# A nanobody against Fic, swap by swap

The starting design was a nanobody of 123 residues, modelled against a helical surface of Fic (filamentation induced by cAMP protein) from Actinomycetota. Every structure and outcome here was computed, and none was measured. Numbering runs sequentially along each chain, without an antibody numbering scheme.

The target: MSGLPLADFLLIAEAVIGVDSARLERLPGIARAESALAAPNAGFGDVELYPELHKKAAILCSRIVRNHPLPDGNKRVGYVCMIEFIRRNGAVGARREP

The starting nanobody: QVQLQESGGGLVQAGGSLRLSCTASGRTSSIKATGWFRQAPGKEREFVATVEWSGGSTDYADSVKGRFTISRDNAKNTVYLQMNSLKPEDTAVYYCAASRLYTPRMLELYSYWGQGTQVTVSS

Folding the sequences together gives this model.
């Protein structure tokens, strides 16, 4: 499953809190966002800690909220990221146009 | 600095068909998805359909699945919404919208909006 890139996290955050994504990228908390975004695909060797889509999405949201990478709006951004993560990975290969 | 221009709206009888077009101009290289939203009188704007610019992945609101088809003509920077089996409840202003994110359903994630085109379905 594809993770949510930092660039997309920043665009979601811009939409939610109204701060330009280039400014958000320079926040001191950005490393905490990167950590949260990596969490769904965490594992050791070939083993994933969270192999199921709904668990990955829940971990993504929970880590964004807990890591608090933004000065405000972390709950709303976490929720939107979770929904986008599910949409992107749940739709892959299904019901696609030829 | 992206402009979206809708066309194709109008009056149609129930059971009929209509094709909407949305042409993008300006700095379109950052756009990942184009979609349609609609707003009926007294209601909130709601998601209808979206298509990825690359790959062509689509998504539809449940209320239009099987009746509406979204498609894209890359050469013309144009997205189409083919609306078949139209019902009076499809009456709304239809807005084209573009996003820098792939296939979002939430209107907040769309950065650019057209002016809207009226679709009226009479019984």
């Amino acid at each position: 499953m594809s993770g949510l890139p930092l660039a997309d996290f920043l665009l979601i955050a811009e939409a939610v809190i109204g701060v330009d994504s280039a400014r958000l990228e320079r926040l001191p908390g950005i490393a905490r966002a990167e950590s949260a975004l990596a969490a769904p695909n965490a594992g050791f060797g070939d083993v994933e800690l969270y192999p199921e889509l709904h668990k990955k999405a829940a971990i993504l949201c929970s880590r964004i909220v807990r890591n608090h990478p933004l000065p405000d709006g972390n709950k709303r951004v976490g929720y939107v990221c979770m929904i986008e993560f599910i949409r992107r990975n749940g739709a892959v290969g299904a019901r696609r146009e030829p | 600095q992206v402009q979206l221009q809708e066309s194709g709206g109008g009056l149609v009888q129930a059971g009929g068909s209509l094709r909407l077009s949305c042409t993008a101009s300006g700095r379109t290289s950052s756009i990942k998805a184009t979609g349609w939203f609609r707003q009926a009188p007294g209601k909130e704007r709601e998601f209808v359909a979206t298509v990825e610019w690359s790959g062509g992945s689509t998504d539809y609101a449940d209320s239009v699945k099987g009746r509406f088809t979204i498609s894209r003509d890359n050469a013309k920077n144009t997205v189409y919404l083919q609306m078949n089996s139209l019902k009076p409840e499809d009456t709304a202003v239809y807005y084209c919208a573009a996003s820098r994110l792939y296939t979002p359903r939430m209107l907040e994630l769309y950065s650019y909006w057209g002016q809207g085109t009226q679709v009226t379905v009479s019984s």

The nanobody sat on the target mainly through its CDR3 loop. Its L101 lay against target D8 and L11, its M106 against V80, and its L109 against I12, V80 and E84. Binder R100 rested on target L11 and formed a salt bridge with E14, binder E108 paired with target R76, and binder R105 leaned on the like-charged target R87.

Each variant was built on the best design so far, the incumbent, and compared with it.

## 1. R to K at position 105

On a quick pass, R to K at position 105 seemed to hurt predicted binding. The arginine had lain against target R87, and with lysine the nanobody could not be placed reliably. Both are positive, so perhaps arginine's flat guanidinium group or its shape mattered beyond charge. The starting design stayed.

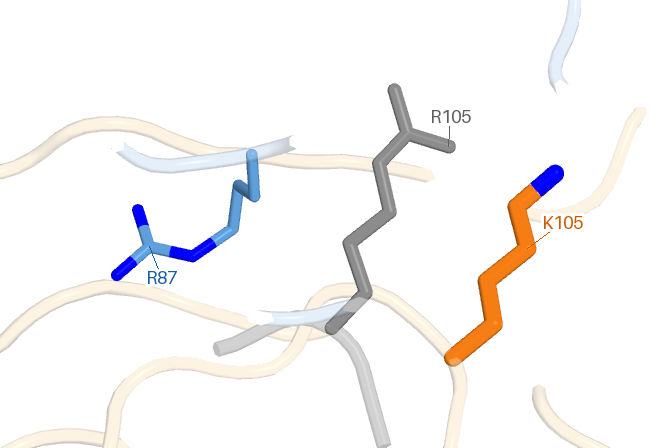
R to K at position 105 beside target R87, with the old side chain gray, the new one orange and target residues blue. These views use one predicted model apiece and draw its polar contacts as dashes; only those that persist from model to model count as bonds in the text.

## 2. T to Y at position 58

With T to Y at position 58, in CDR2, the computed verdict was essentially no change. Threonine had only grazed target R95. Tyrosine reached R96 and E97 and hydrogen-bonded to the E97 backbone, and the pose shifted. These added contacts near the end of the target chain brought no clear gain, and the swap was dropped.

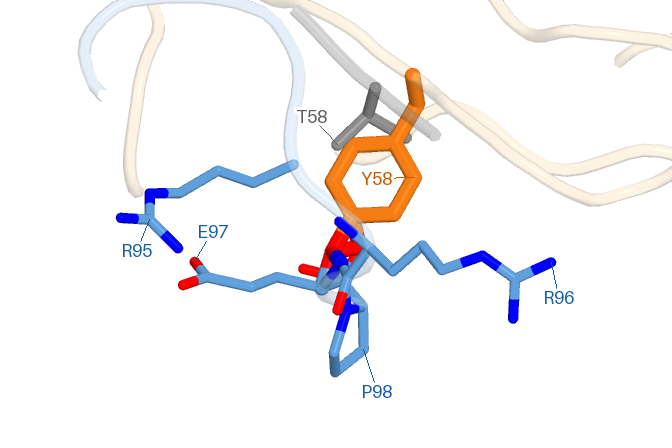
T to Y at position 58, with target R95, R96, E97 and P98.

## 3. L to Q at position 101

For L to Q at position 101, the binding prediction was strongly unfavorable. Leucine had nestled against target D8 and L11, whereas glutamine left the complex without a dependable arrangement. A polar amide probably made a poor partner for the target's leucine.

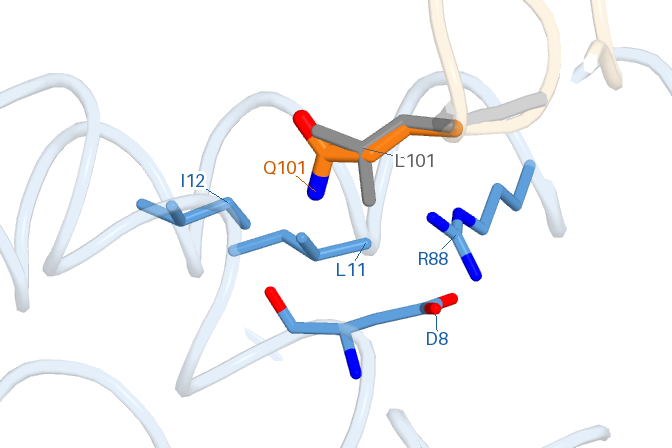
L to Q at position 101, laid onto the earlier pose, with target D8, L11, I12 and R88.

## 4. E to M at position 108

It seemed that E to M at position 108 left predicted affinity much higher. The salt bridge to target R76 was gone, the pose shifted, and methionine settled against target A15 and V16. Covering those nonpolar side chains was plausibly worth more than the ion pair, whose partners must give up water to meet. This variant became the incumbent.

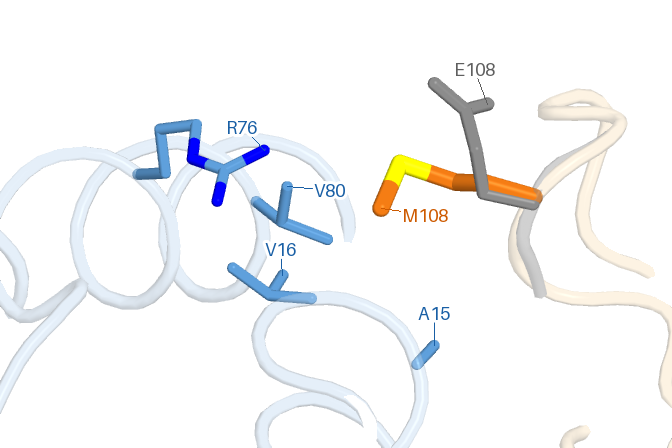
E to M at position 108, with target A15, V16, R76 and V80.

## 5. R to G at position 105

R to G at position 105 was evaluated next, and the computed call was unfavorable. In the shifted pose, neither arginine nor glycine kept hold of the target, but their neighbors changed. Binder T103 traded a backbone hydrogen bond to target R87 for a hydrogen bond to E84, while binder M108 left target A15 and binder L109 left E84. Glycine may have loosened the loop.

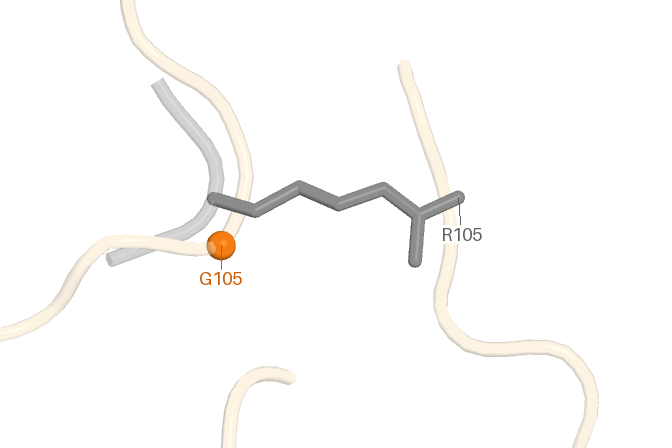
R to G at position 105, with no target residue close enough to draw.

## 6. L to N at position 101

The affinity predicted with L to N at position 101 trailed the incumbent's by a wide margin. Leucine's fit against target D8 and L11 gave way to an uncertain placement of the nanobody. Asparagine is close to leucine in size, which suggested that nonpolar character mattered here.

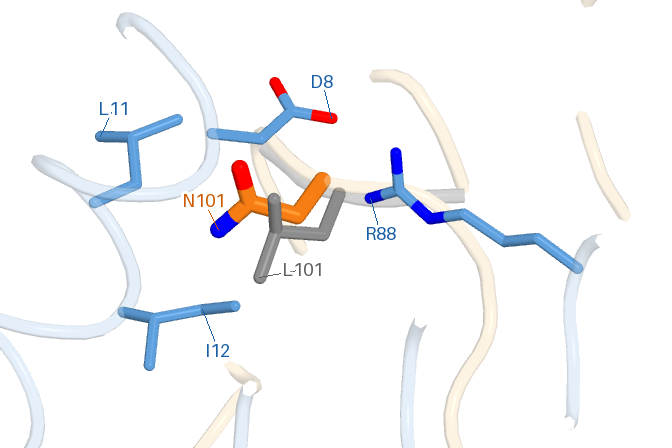
L to N at position 101, laid onto the earlier pose, with target D8, L11, I12 and R88.

## 7. L to F at position 101

At first look, L to F at position 101 hurt predicted binding badly. Again no trustworthy pose emerged. Phenylalanine is hydrophobic, so that property alone was not enough. The spot by target D8 and L11 apparently called for leucine's size and branched shape as well.

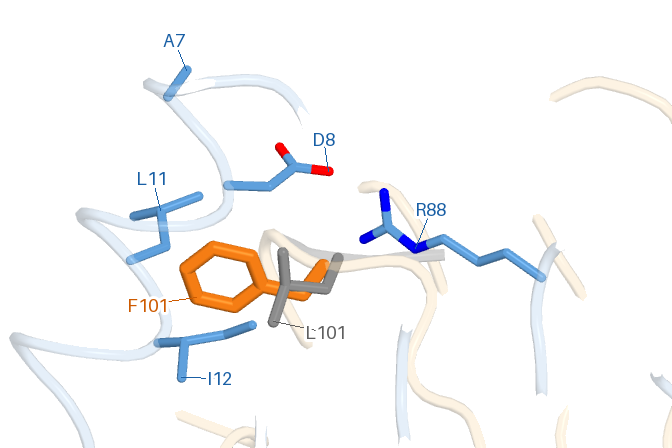
L to F at position 101, laid onto the earlier pose, with target A7, D8, L11, I12 and R88.

## 8. T to I at position 103

Once T to I at position 103 was introduced, the modelled verdict was severe impairment. Threonine had hydrogen-bonded to target R87, including through the backbone. Isoleucine, with no hydroxyl, lay against target I12 and E84 instead.

Binder L101 gained target I12, binder P104 gained R87 and binder L109 gained A15. But L109 lost target I12 and V80, and binder M108 lost A15. The swap appeared to remove a polar anchor and displace useful packing.

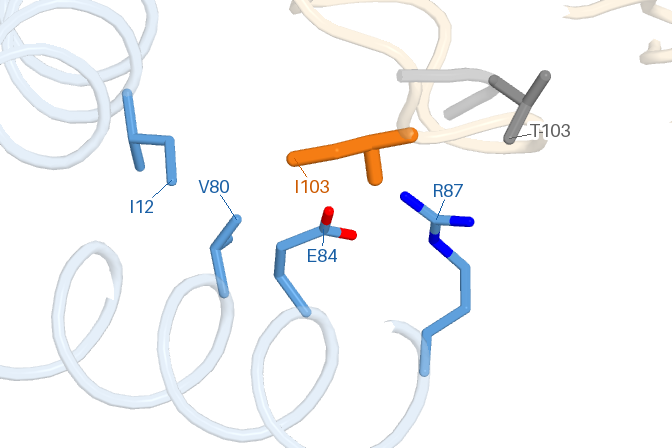
T to I at position 103, the old binder laid onto the new pose, with target I12, V80, E84 and R87.

## 9. R to H at position 100 and L to F at position 109

For R to H at position 100 together with L to F at position 109, the predicted verdict was heavily unfavorable. Binder R100 had engaged target L11 and E14, and binder L109 had covered I12, V80 and E84. With rings at both positions, the docking was unresolved. This variant could not show which swap was responsible.

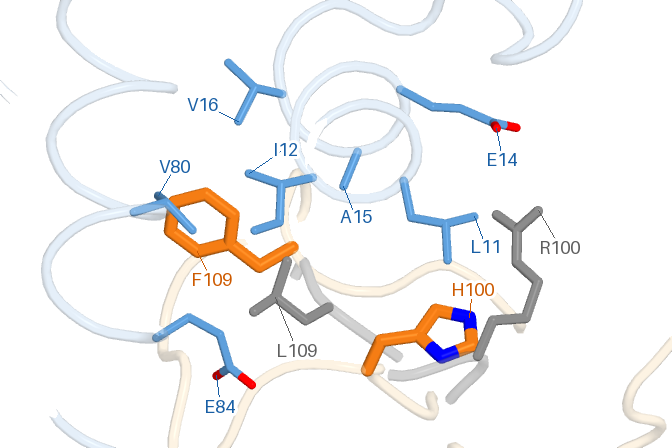
R to H at position 100 and L to F at position 109, with target L11, I12, E14, A15, V16, V80 and E84.

## 10. R to N at position 100 and L to N at position 109

It appeared that R to N at position 100, with L to N at position 109, left expected affinity far lower. No reliable pose was found. The pair removed the charge facing target E14 and put an amide where leucine had met target I12 and V80. Either could have been costly.

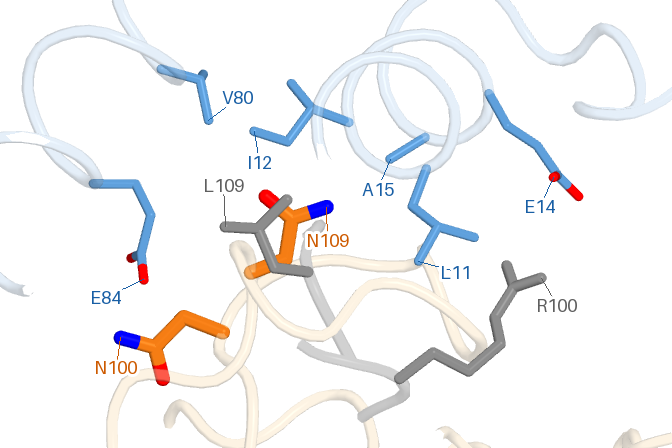
R to N at position 100 and L to N at position 109, with target L11, I12, E14, A15, V80 and E84.

## 11. P to H at position 104 and L to E at position 107

P to H at position 104 and L to E at position 107 were assessed together, and the predicted call was favorable. Proline had only brushed target E84 and R87, while histidine lay against R87 and hydrogen-bonded to it. Position 107 made no lasting target contact with either side chain.

Binder E52 gained a salt bridge to target R87, and binder Y102 a backbone hydrogen bond to R88. Binder T103 exchanged its backbone bond to target R87 for a hydrogen bond to E84. This richer polar network may have explained the gain, though neither swap could claim it alone. Both entered the incumbent.

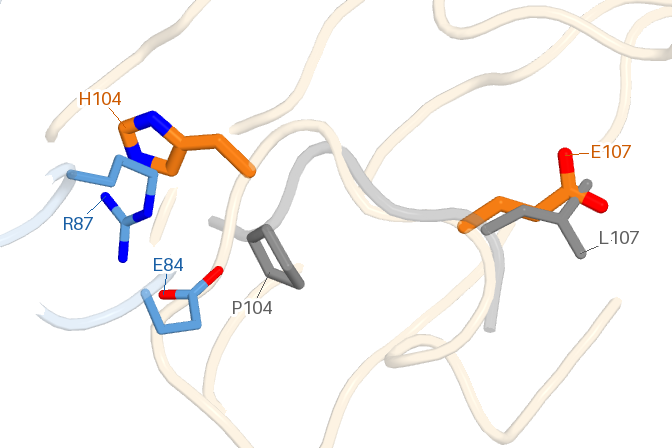
P to H at position 104 and L to E at position 107, with target E84 and R87.

## 12. M to F at position 108

The computed affinity with M to F at position 108 fell far short of the incumbent's. Methionine had reached target A15, V16 and V80, and phenylalanine kept A15 and V16. Binder M106 also lost target V80, and binder T103 its hydrogen bond to E84.

Binder Y102 moved its backbone bond from target R88 to E84 while settling against R88, and binder L101 gained target I12. The rigid ring probably fitted this nonpolar patch less easily than flexible methionine.

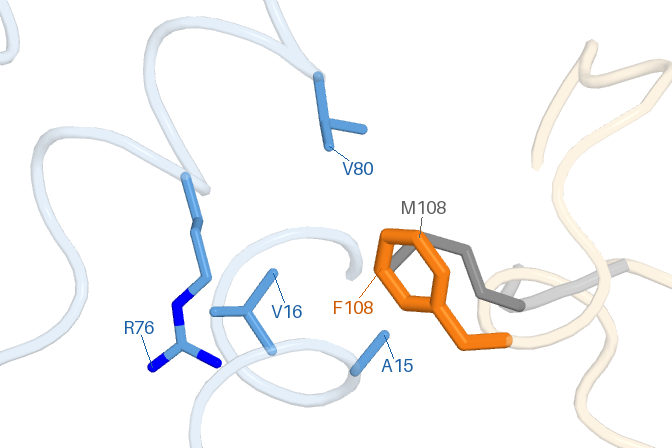
M to F at position 108, with target A15, V16, R76 and V80.

## 13. H to P at position 104 and R to G at position 105

A quick pass on H to P at position 104, with R to G at position 105, showed a large drop in predicted binding. Proline still touched target R87 but lacked histidine's hydrogen bond, and position 105 remained clear of the target. Binder E52 lost its salt bridge to target R87, binder Y102 its backbone bond to R88, and binder M106 its contact with E84. The polar network had thinned, but the cost could not be divided between the swaps.

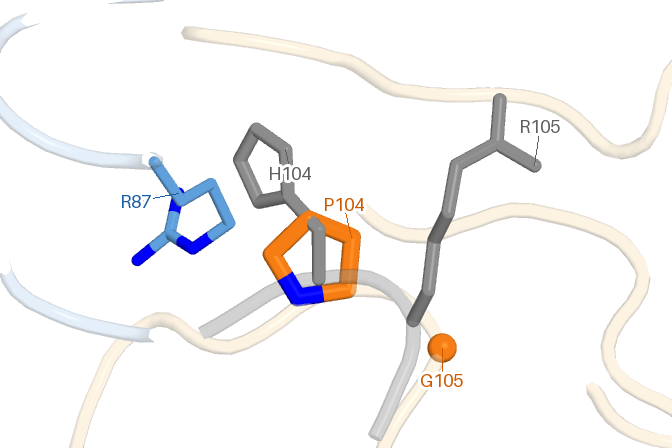
H to P at position 104 and R to G at position 105, with target R87.

## 14. R to G at position 105

When R to G at position 105 was introduced alone into this incumbent, the predicted verdict was major impairment. Glycine came only marginally near target R87, and binder M106 lost target E84. Such small changes did not explain so large a drop. Since lysine had also fared worse, arginine may have helped shape the loop.

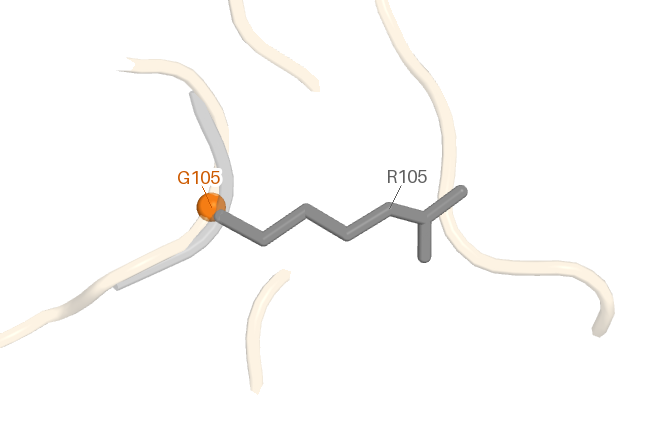
R to G at position 105, with no target residue near enough to show.

## 15. L to G at position 109

With L to G at position 109, the modelled binding verdict was very unfavorable. Leucine had bridged target I12, V80 and E84, and without it the nanobody found no settled position. Removing the side chain presumably left a hollow in the hydrophobic contact.

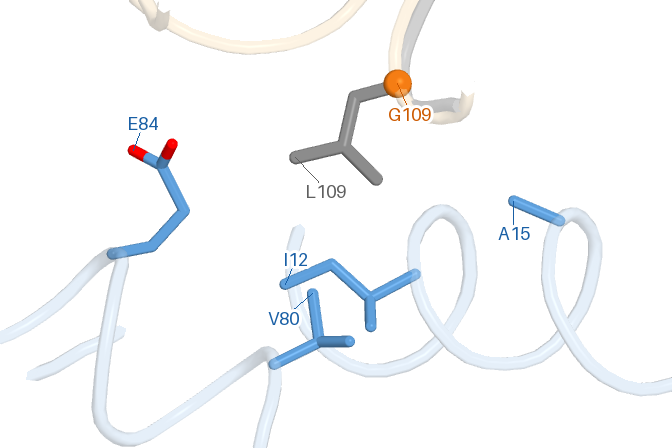
L to G at position 109, laid onto the earlier pose, with target I12, A15, V80 and E84.

## 16. L to F at position 109

It seemed that L to F at position 109, this time alone, left predicted affinity much lower. The pose was again uncertain, with binder R100 unchanged. Taken with the glycine result, this suggested that the space by target I12 and V80 needed filling but could not accommodate a ring.

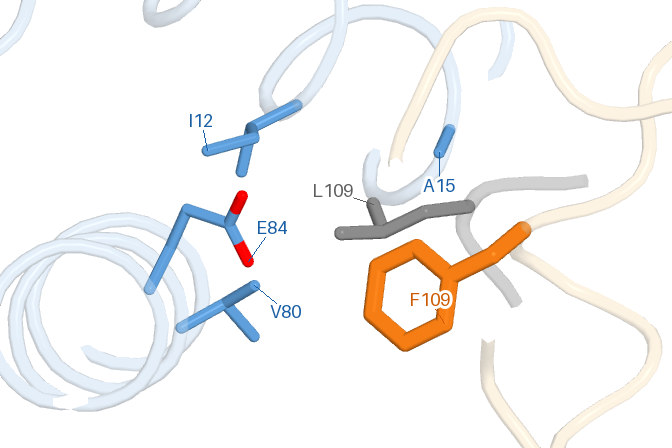
L to F at position 109, with target I12, A15, V80 and E84.

## 17. A to I at position 33

A to I at position 33, in CDR1, was evaluated, and the computed call was favorable. Neither side chain touched the target consistently. Binder L101 gained target I12 and E84, binder Y102 moved its backbone bonding from target R87 and R88 to E84, and binder R100 lost its salt bridge to E14. The larger side chain may have supported CDR3 from within the nanobody, though the contacts did not establish this. The swap was kept.

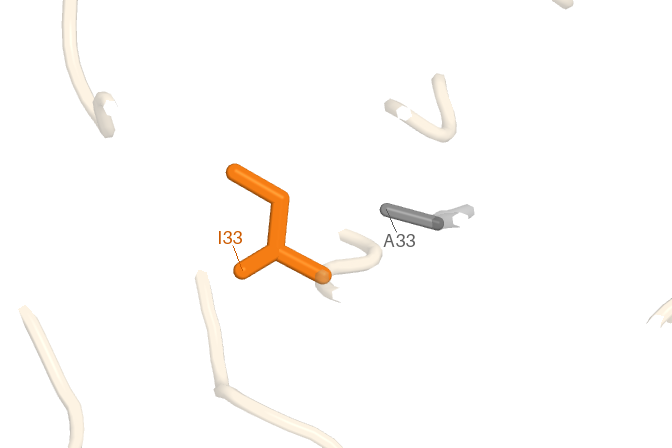
A to I at position 33, with no target residue close enough to draw.

## What the target asked of a binder

That variant was the best overall, with a confidently modelled interface and predicted binding far better than the start. It carried A to I at position 33, P to H at position 104, L to E at position 107 and E to M at position 108.

The final nanobody: QVQLQESGGGLVQAGGSLRLSCTASGRTSSIKITGWFRQAPGKEREFVATVEWSGGSTDYADSVKGRFTISRDNAKNTVYLQMNSLKPEDTAVYYCAASRLYTHRMEMLYSYWGQGTQVTVSS

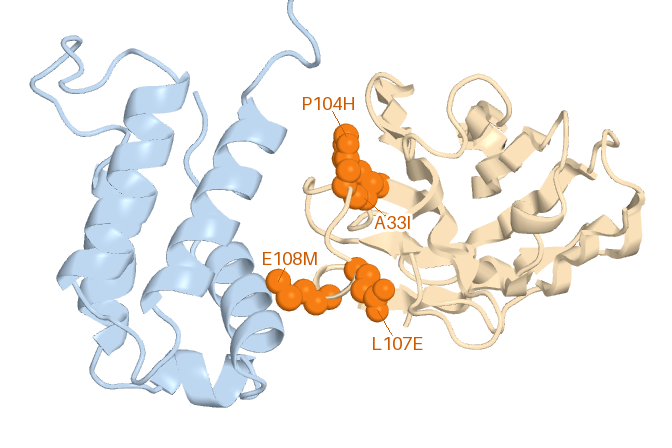
The final complex, with the target pale blue, the binder pale orange and side chains that differ from the start as orange spheres.

The predictions favored a CDR3 that laid nonpolar, nonaromatic side chains across the target's helices. Binder L101 covered target D8, L11, I12 and E84, and binder L109 covered I12 and V80. Binder M108 met target V16, and binder M106, which was never varied, met V80 and I83. Binder R100 still rested on target L11, without its salt bridge.

Beside that patch, they favored hydrogen bonds to target E84, from binder T103 and the backbone of binder Y102, which also lay against target R87 and R88. Away from direct contact, they preferred arginine at binder position 105 and isoleucine at 33. Binder H104 and E107 were supported only as a pair.

The predictions weighed against phenylalanine at binder positions 101, 108 and 109, amides at 101, glutamate at 108, isoleucine at 103, glycine at 105 or 109, and lysine at 105.